# A nanobody against a DUF190 domain-containing protein

The target is a DUF190 domain-containing protein from Gammaproteobacteria.

Target sequence: MKRETVSVVRIYLRESEHLLHRIEKLLREEGKVAGLTVLRAVEGFTGQGEKHSAFLLDLSLDLPLVIEFFDSPERVEQLLALLTAHFDLPHIITWSADRVSA

Starting nanobody: QVQLVESGGGLVQAGGSLRLSCAASGRGVSRYPMGWFRQAQGKEREFVATILRFTGSTYYTNSVKGRFTISRDDATNTVYLQMNSLKPEDTAIYYCAAGTLALGISYSSAESYAYWGQGTQVTVSS

Folding the sequences together gives this model.
Amino acid sequence: MKRETVSVVRIYLRESEHLLHRIEKLLREEGKVAGLTVLRAVEGFTGQGEKHSAFLLDLSLDLPLVIEFFDSPERVEQLLALLTAHFDLPHIITWSADRVSA
Amino acid sequence: QVQLVESGGGLVQAGGSLRLSCAASGRGVSRYPMGWFRQAQGKEREFVATILRFTGSTYYTNSVKGRFTISRDDATNTVYLQMNSLKPEDTAIYYCAAGTLALGISYSSAESYAYWGQGTQVTVSS
């Protein structure tokens, strides 16, 4: 059993096919990330802002998304520098974790 | 461009303490990991410590672990190196460095840092 320290990143954003695709492309092509996961929320809000849900306004799907990936702390540092140089991403969180592999 | 100015060096007795400061200014300086290197007379520059910008992770060379602490004040763009239990072998010019955004480079390597200060002398008497 091997354990290695990683940093986990979650980027909270509203759904935009262009923004999501641009972020994925940057991470894949320039960042060379091994992978990432996109989570689609059914509902969400930020602070005092409007609640966003498929049921509240119309058929628009401007719903919250979470982009999640992990890598070594040094790699995450470089990937976040890359992302924040190209995009305005005000809702990024990171935390330390152990990756367990056989 | 990024400018780095070190201060806080001086003469101290073995077992004593010093706190080095590195004031950083310039466009985008808050986005870089920052670190300290040192160079003793006649030797190559060696890694001392680094602090990452986004994750906050810190790294130290083995000979200073437990004695030195790197920290960062984002409000003033200042990085500190608290040096405790100083030894004569800690005598060196200490350089502040700010990293690059290049992927795949270790932050314990001098190659990874694009910007350097002029250095501050630390002398530890026995």

Every structure and outcome here comes from computed predictions, not from measurement.

## CDR2 and CDR3 along the target helix

What does F54Q/Y107M do to the binder's affinity? In the starting design, our template, F54 lies against target E77, L80, A81 and T84, and Y107 against target E74 and Q78. The pair lowers predicted affinity. The variant has no reliable bound pose, so reasons are inferences: polar glutamine may cover a largely nonpolar patch poorly.

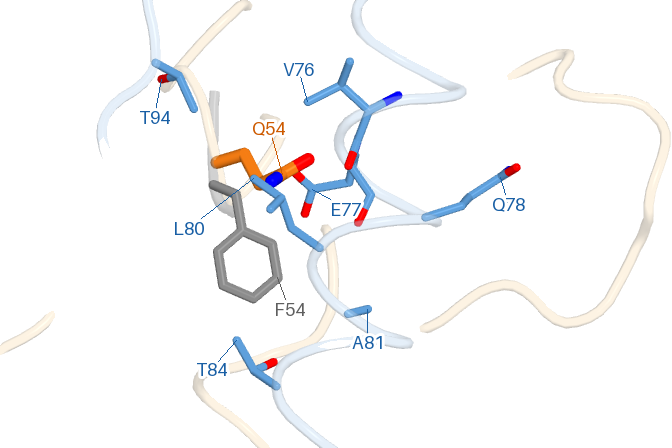
F54Q overlaid on the template pose near target E77, L80, A81 and T84, with the old side chain gray, the new one orange and target residues blue. The close-ups each come from a single predicted structure, whose polar contacts are dashed; the description keeps to bonds found in a majority of the models.

Would F54L/Y107I, which offers those same target residues two hydrophobic side chains, leave binding unaffected? No, binding is predicted to drop, again without a settled pose. Greasiness alone seems insufficient, and one or both sites may need a flat ring.

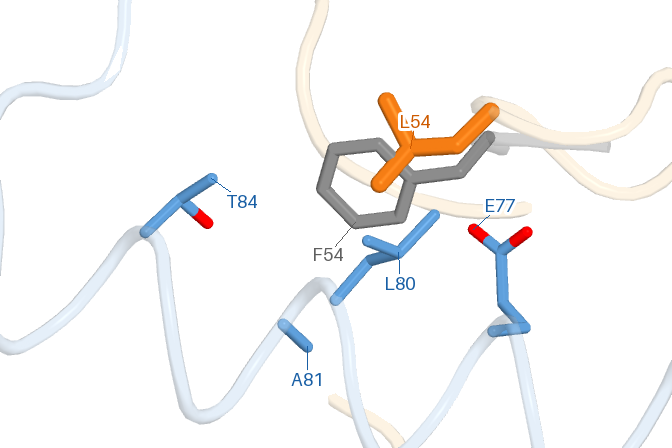
F54L beside target E77, L80, A81 and T84.

Should L52Y/R53N/L103D/I105Y bind worse than the template? Binder L52 touches target P73 and E77, and L103 touches target G31 and Q78, while R53 and I105 make backbone hydrogen bonds to target E77 and Q78 respectively. Yes, it should bind worse, by prediction. Its placement is uncertain, but extra bulk at 52 or a partly buried charge at 103 could be costly.

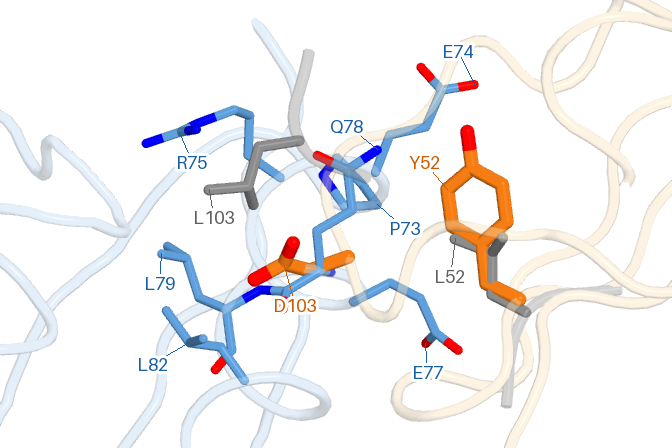
L52Y and L103D overlaid on the template pose near target P73, E77 and Q78.

Does R53L/L103P/G104E/S106N gain or lose affinity? Besides binder R53 and L103, this changes G104, which has a backbone hydrogen bond to target Q78, and S106, which has no lasting contact. It loses predicted affinity and finds no clear pose. Proline restricts the backbone and losing glycine removes flexibility, so CDR3 may no longer bend around target Q78.

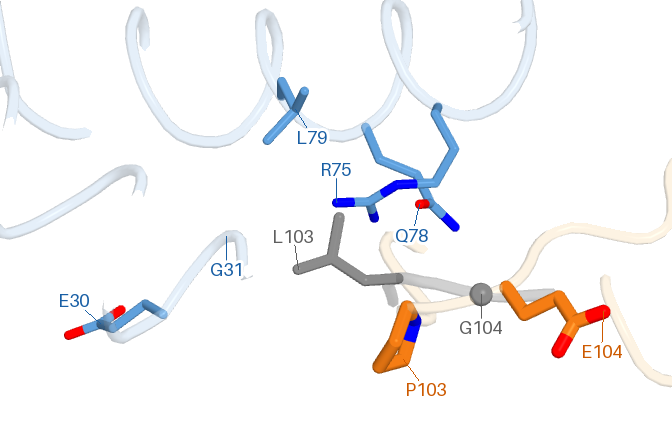
L103P and G104E near target G31, R75 and Q78.

Is T55R/Y107M a gain or a loss? Binder T55 rests on target V76 and has a backbone hydrogen bond to E77, while Y107 covers target E74 and Q78. It is a predicted loss, with no dependable pose. Methionine at 107 has now appeared in two losses, though the long arginine could also be responsible.

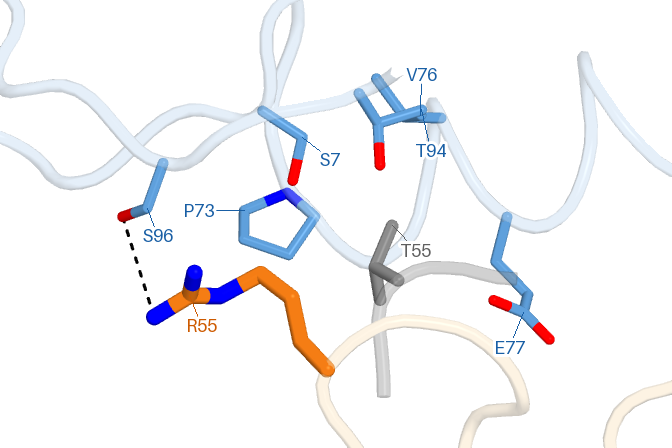
T55R near target V76, E77 and T94.

What does R31V/L101H/L103Y/G104P do to affinity? Binder R31 grazes target A85, L101 sits on target A81, and L103 and G104 both meet target Q78. Modelled affinity falls, and the pose is unresolved. Proline lacks an amide hydrogen and might disrupt backbone bonding at 104, but its effect cannot be separated from the others.

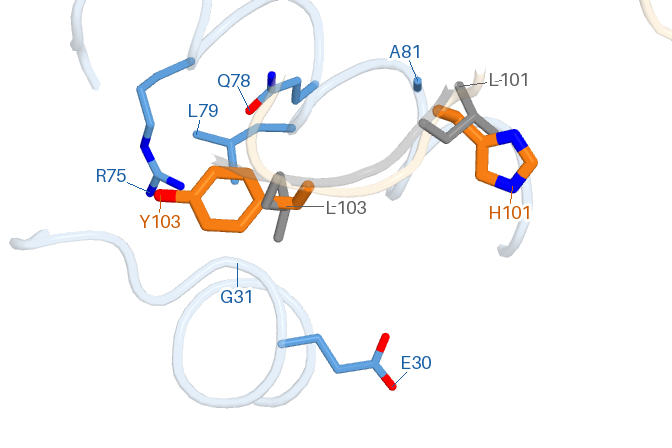
L103Y and L101H overlaid on the template pose near target G31, Q78 and A81.

Is it true that L103I/I105V leaves binding unaffected? Binder L103 contacts target G31 and Q78, and I105 has its backbone bond to Q78. No, predicted binding rises, and this variant becomes the template. I103 lies against target Q78, and V105 keeps the bond. These contacts do not explain the gain, though isoleucine, branched close to the backbone, may steady the loop.

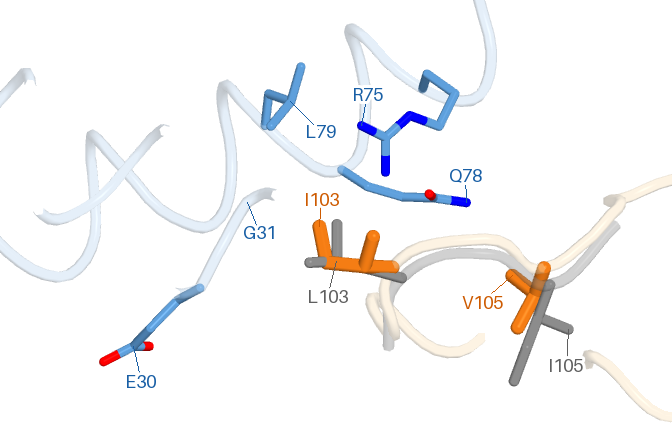
L103I and I105V near target G31, Q78 and L79.

## The start of the helix and the neighboring strand

Should we expect L52R/Y59H to bind worse than this template? Binder L52 spans target P73, E74 and E77, and Y59 leans on E74. Yes, it is predicted to bind far worse, with no trustworthy pose. Arginine near glutamates looks attractive, but this site may favor nonpolar contact with the proline and the glutamates' carbon stems.

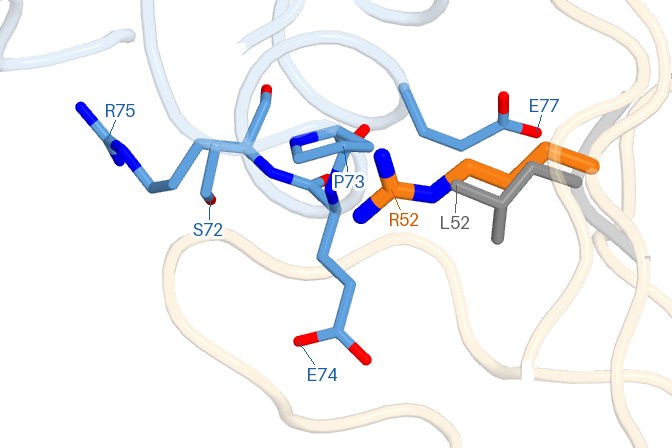
L52R overlaid on the template pose near target P73, E74 and E77.

Does G28S/V105I gain affinity or lose it? Binder G28 has no stable contact, and V105 has the backbone bond to target Q78. Neither: predicted affinity is about the same, and the template stays. S28 remains unengaged, and I105 only brushes target E74 and Q78. Shifts elsewhere may cancel out, as binder F54 gains target T84 while L52 and Y59 lose target E74.

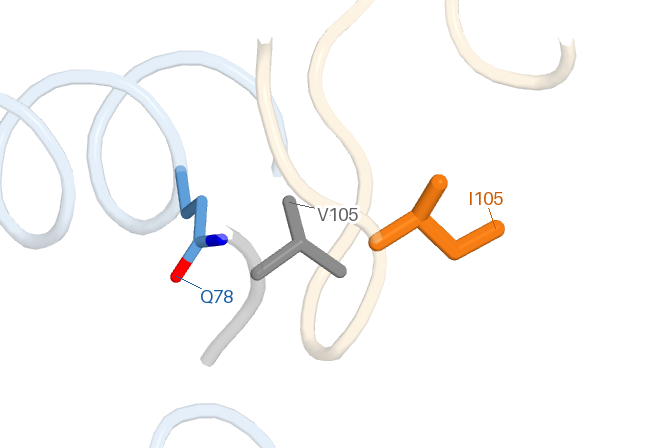
V105I beside target Q78.

Would you call R31L/F54K a gain or a loss? Binder R31 skims target E77 and T84, while F54 covers target E77, L80 and A81. It is a large predicted loss, without a defined pose. Glutamine, leucine and lysine at 54 have each accompanied a loss, suggesting that this patch prefers the ring, although none was tried alone.

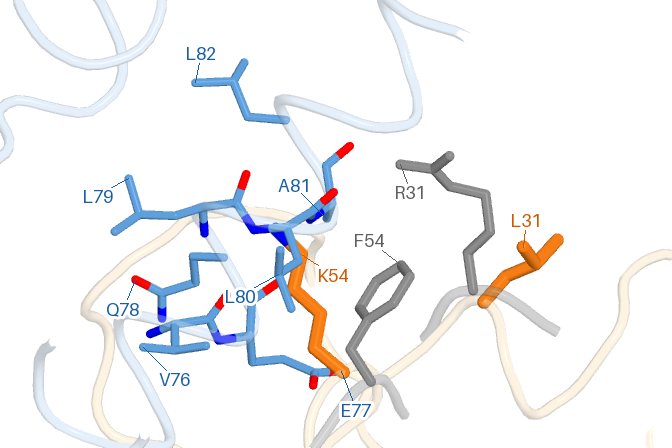
F54K and R31L overlaid on the template pose near target E77, L80 and A81.

How does T55I/S57Y/G104I/Y107R change affinity? Binder T55 touches target V76, S57 touches target P73, G104 bonds to target Q78, and Y107 hydrogen-bonds to both E74 and Q78 on the target. Computed affinity drops sharply, and no convincing pose emerges. Enlarging three small residues could crowd the interface, and the tyrosine ring is lost too.

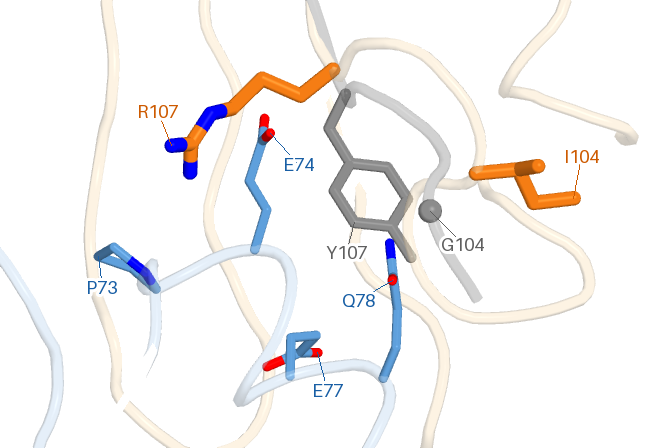
Y107R and G104I overlaid on the template pose near target E74, E77 and Q78.

Would T55H/A102N leave binding as it is? Binder T55 rests on target V76, and A102 has a backbone hydrogen bond to target Q78. No, binding is predicted to rise, making this the template. H55 hydrogen-bonds to T94 on a target strand and lies along T94, W95 and S96, while N102 hardly reaches target Q78. Binder R53 gains a salt bridge to target E77, though F54 and Y107 give up some contact. The strand contact and salt bridge plausibly outweigh that, but neither mutation can be credited alone.

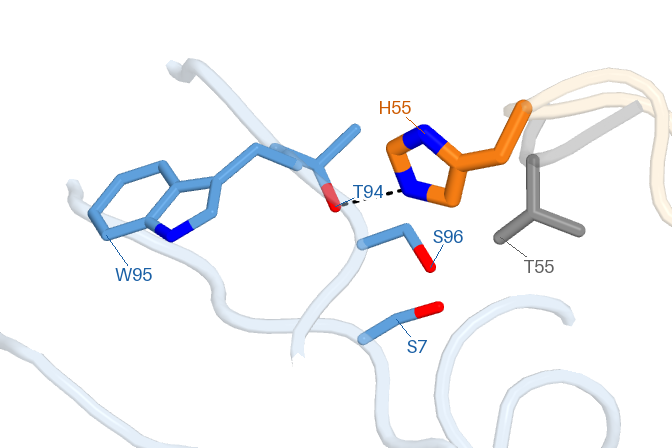
T55H near target S7, T94, W95 and S96, with the old binder overlaid on the new pose.

## Around target E77 and Q78

Should L52M/I103E bind worse than the template? Binder L52 covers target P73, E74 and E77, and I103 now nestles against target Q78, L79 and L82. Yes, far worse in the prediction, with no secure pose. Glutamate beside two target leucines would probably shed water without finding a compensating partner.

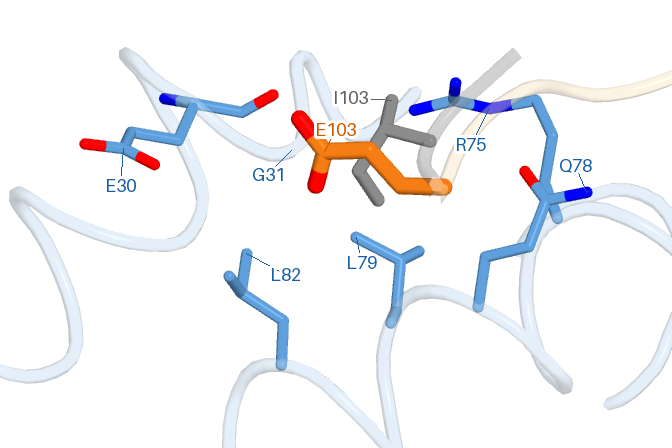
I103E overlaid on the template pose near target Q78, L79 and L82.

Does N102A/A114D gain or lose affinity? Binder N102 only grazes target Q78, and A114 makes no persistent contact. It loses a great deal of predicted affinity and cannot be placed reliably. Contacts do not explain this; an indirect change in CDR3 shape is possible.

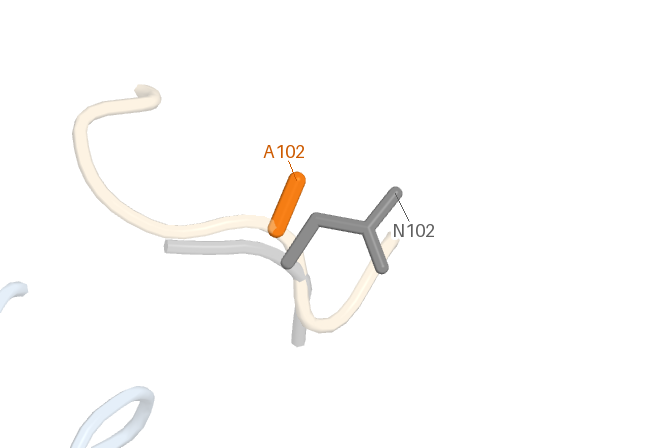
N102A, with no target residue close enough to draw.

Is L101F/Y107F a gain or a loss, in your view? Binder L101 lies on target E77 and A81, while Y107 touches target E74 and hydrogen-bonds to Q78. The modelled loss is large, and the pose is uncertain. Phenylalanine keeps the ring at 107 but lacks the hydroxyl, which may matter, and at 101 it may be too bulky.

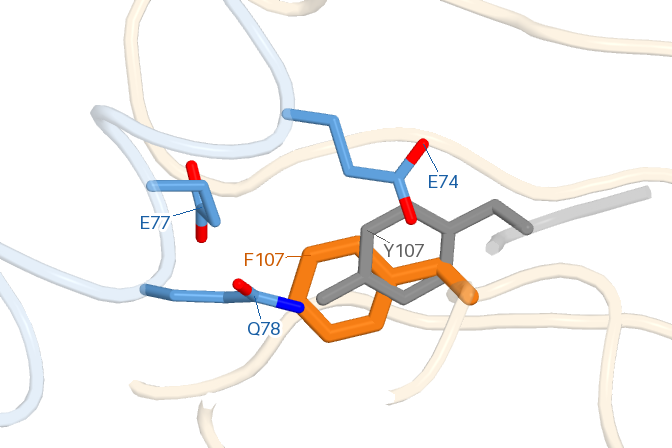
Y107F beside target E74, E77 and Q78.

What does restoring two starting residues, I103L/V105I, do to affinity? Binder I103 contacts target Q78, L79 and L82, and V105 has its backbone bond to Q78. It lowers predicted affinity. I105 keeps that bond and binder N102 gains one, but L103 reaches only target Q78. Since V105I was part of a neutral variant, lost contact between position 103 and the target leucines is the likelier cause.

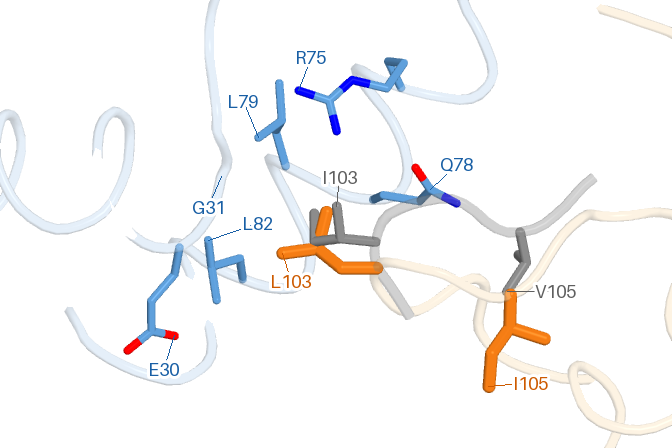
I103L and V105I near target Q78, L79 and L82.

Could I103H/G104Y leave binding untouched? Binder I103 sits against those same leucines, and G104 has a backbone bond to target Q78. No, predicted binding falls steeply, leaving no credible pose. Every replacement of G104 has come with a loss, consistent with a turn that needs glycine, though other mutations were always present.

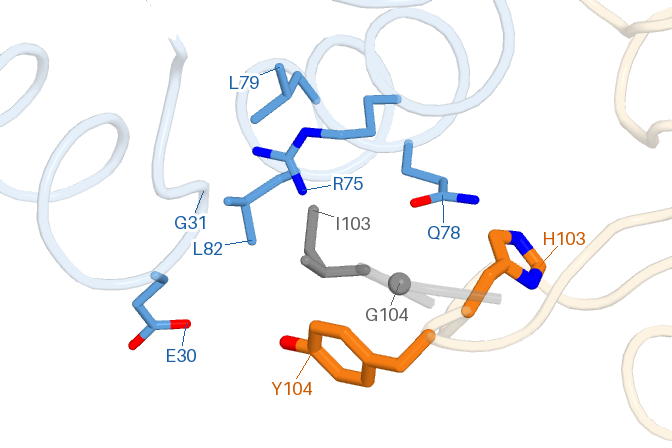
I103H and G104Y overlaid on the template pose near target Q78, L79 and L82.

Should Y59R/L101K bind worse? Binder Y59 leans on target E74, and L101 on target E77 and A81. Yes, it is expected to bind far worse, and its pose is undetermined. As at 52, positive charge near these glutamates seems a poor substitute for close packing.

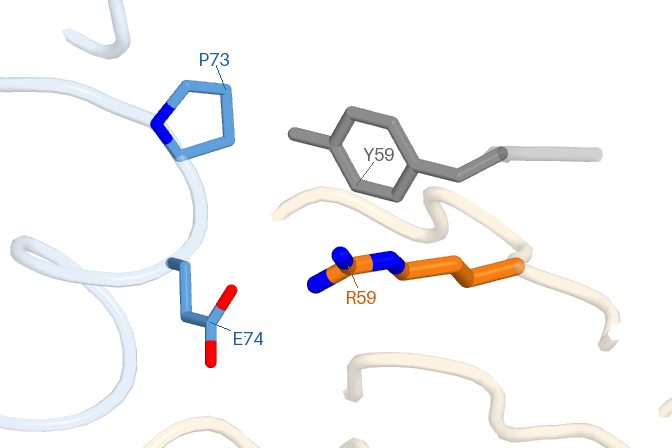
Y59R beside target P73 and E74.

Does P33L/H55T/V105H/A114D gain or lose affinity? Binder P33 brushes target E77, H55 lies along target T94 to S96, V105 bonds to target Q78, and A114 has no regular partner. It gains predicted affinity and becomes the template. T55 returns to target V76, H105 keeps the backbone bond, L33 still only brushes target E77, and D114 stays unengaged.

Binder F54 adds target A81 and T84, and L101 adds target Q78, while L52 and R53 lose some contact. Better seating on the helix may explain the gain, but no single mutation is isolated. A114D has now accompanied both a large loss and a gain.

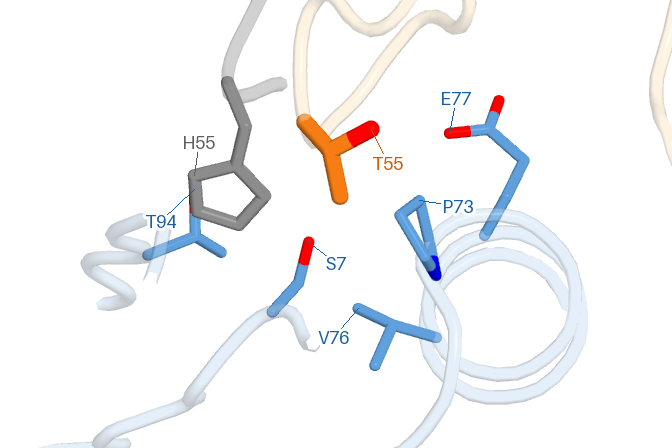
H55T near target V76, E77 and T94, with the old binder overlaid on the new pose.

## The whole interface

That last variant is the best overall, differing from the start by P33L/A102N/L103I/I105H/A114D. It is predicted to bind far better than the starting nanobody, with moderate confidence in the modelled interface.

Final sequence: QVQLVESGGGLVQAGGSLRLSCAASGRGVSRYLMGWFRQAQGKEREFVATILRFTGSTYYTNSVKGRFTISRDDATNTVYLQMNSLKPEDTAIYYCAAGTLNIGHSYSSAESYDYWGQGTQVTVSS

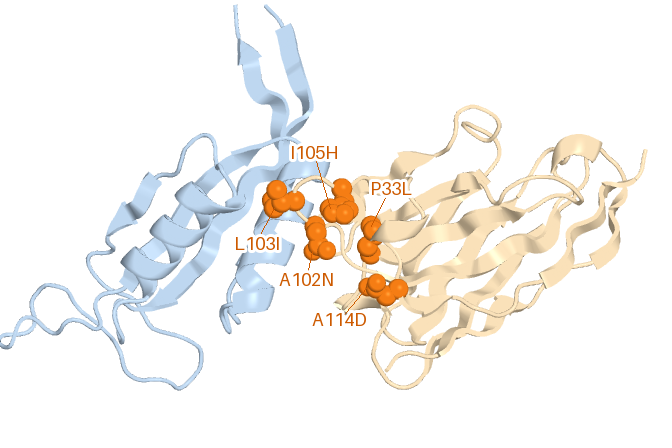
The final complex, with the target pale blue, the binder pale orange and side chains that differ from the start as orange spheres.

The predictions favor a binder that grips the target helix from P73 to T84 with both CDR2 and CDR3. In CDR2, they favor leucine at 52 against target P73 and E77, a backbone bond from R53 to target E77, and phenylalanine at 54 over target L80, A81 and T84. A small S57 meets target P73, and position 55 accommodates threonine on target V76 or histidine on the strand.

In CDR3, they favor leucine at 101, isoleucine at 103, glycine at 104 and tyrosine at 107, with backbone bonds from 102 and 105 to target Q78. Position 105 accepts several side chains. With the caution that mutations always came in groups, the predictions argue against charge at binder positions 52, 54, 101 and 103, any side chain at 104, and replacing F54 or Y107.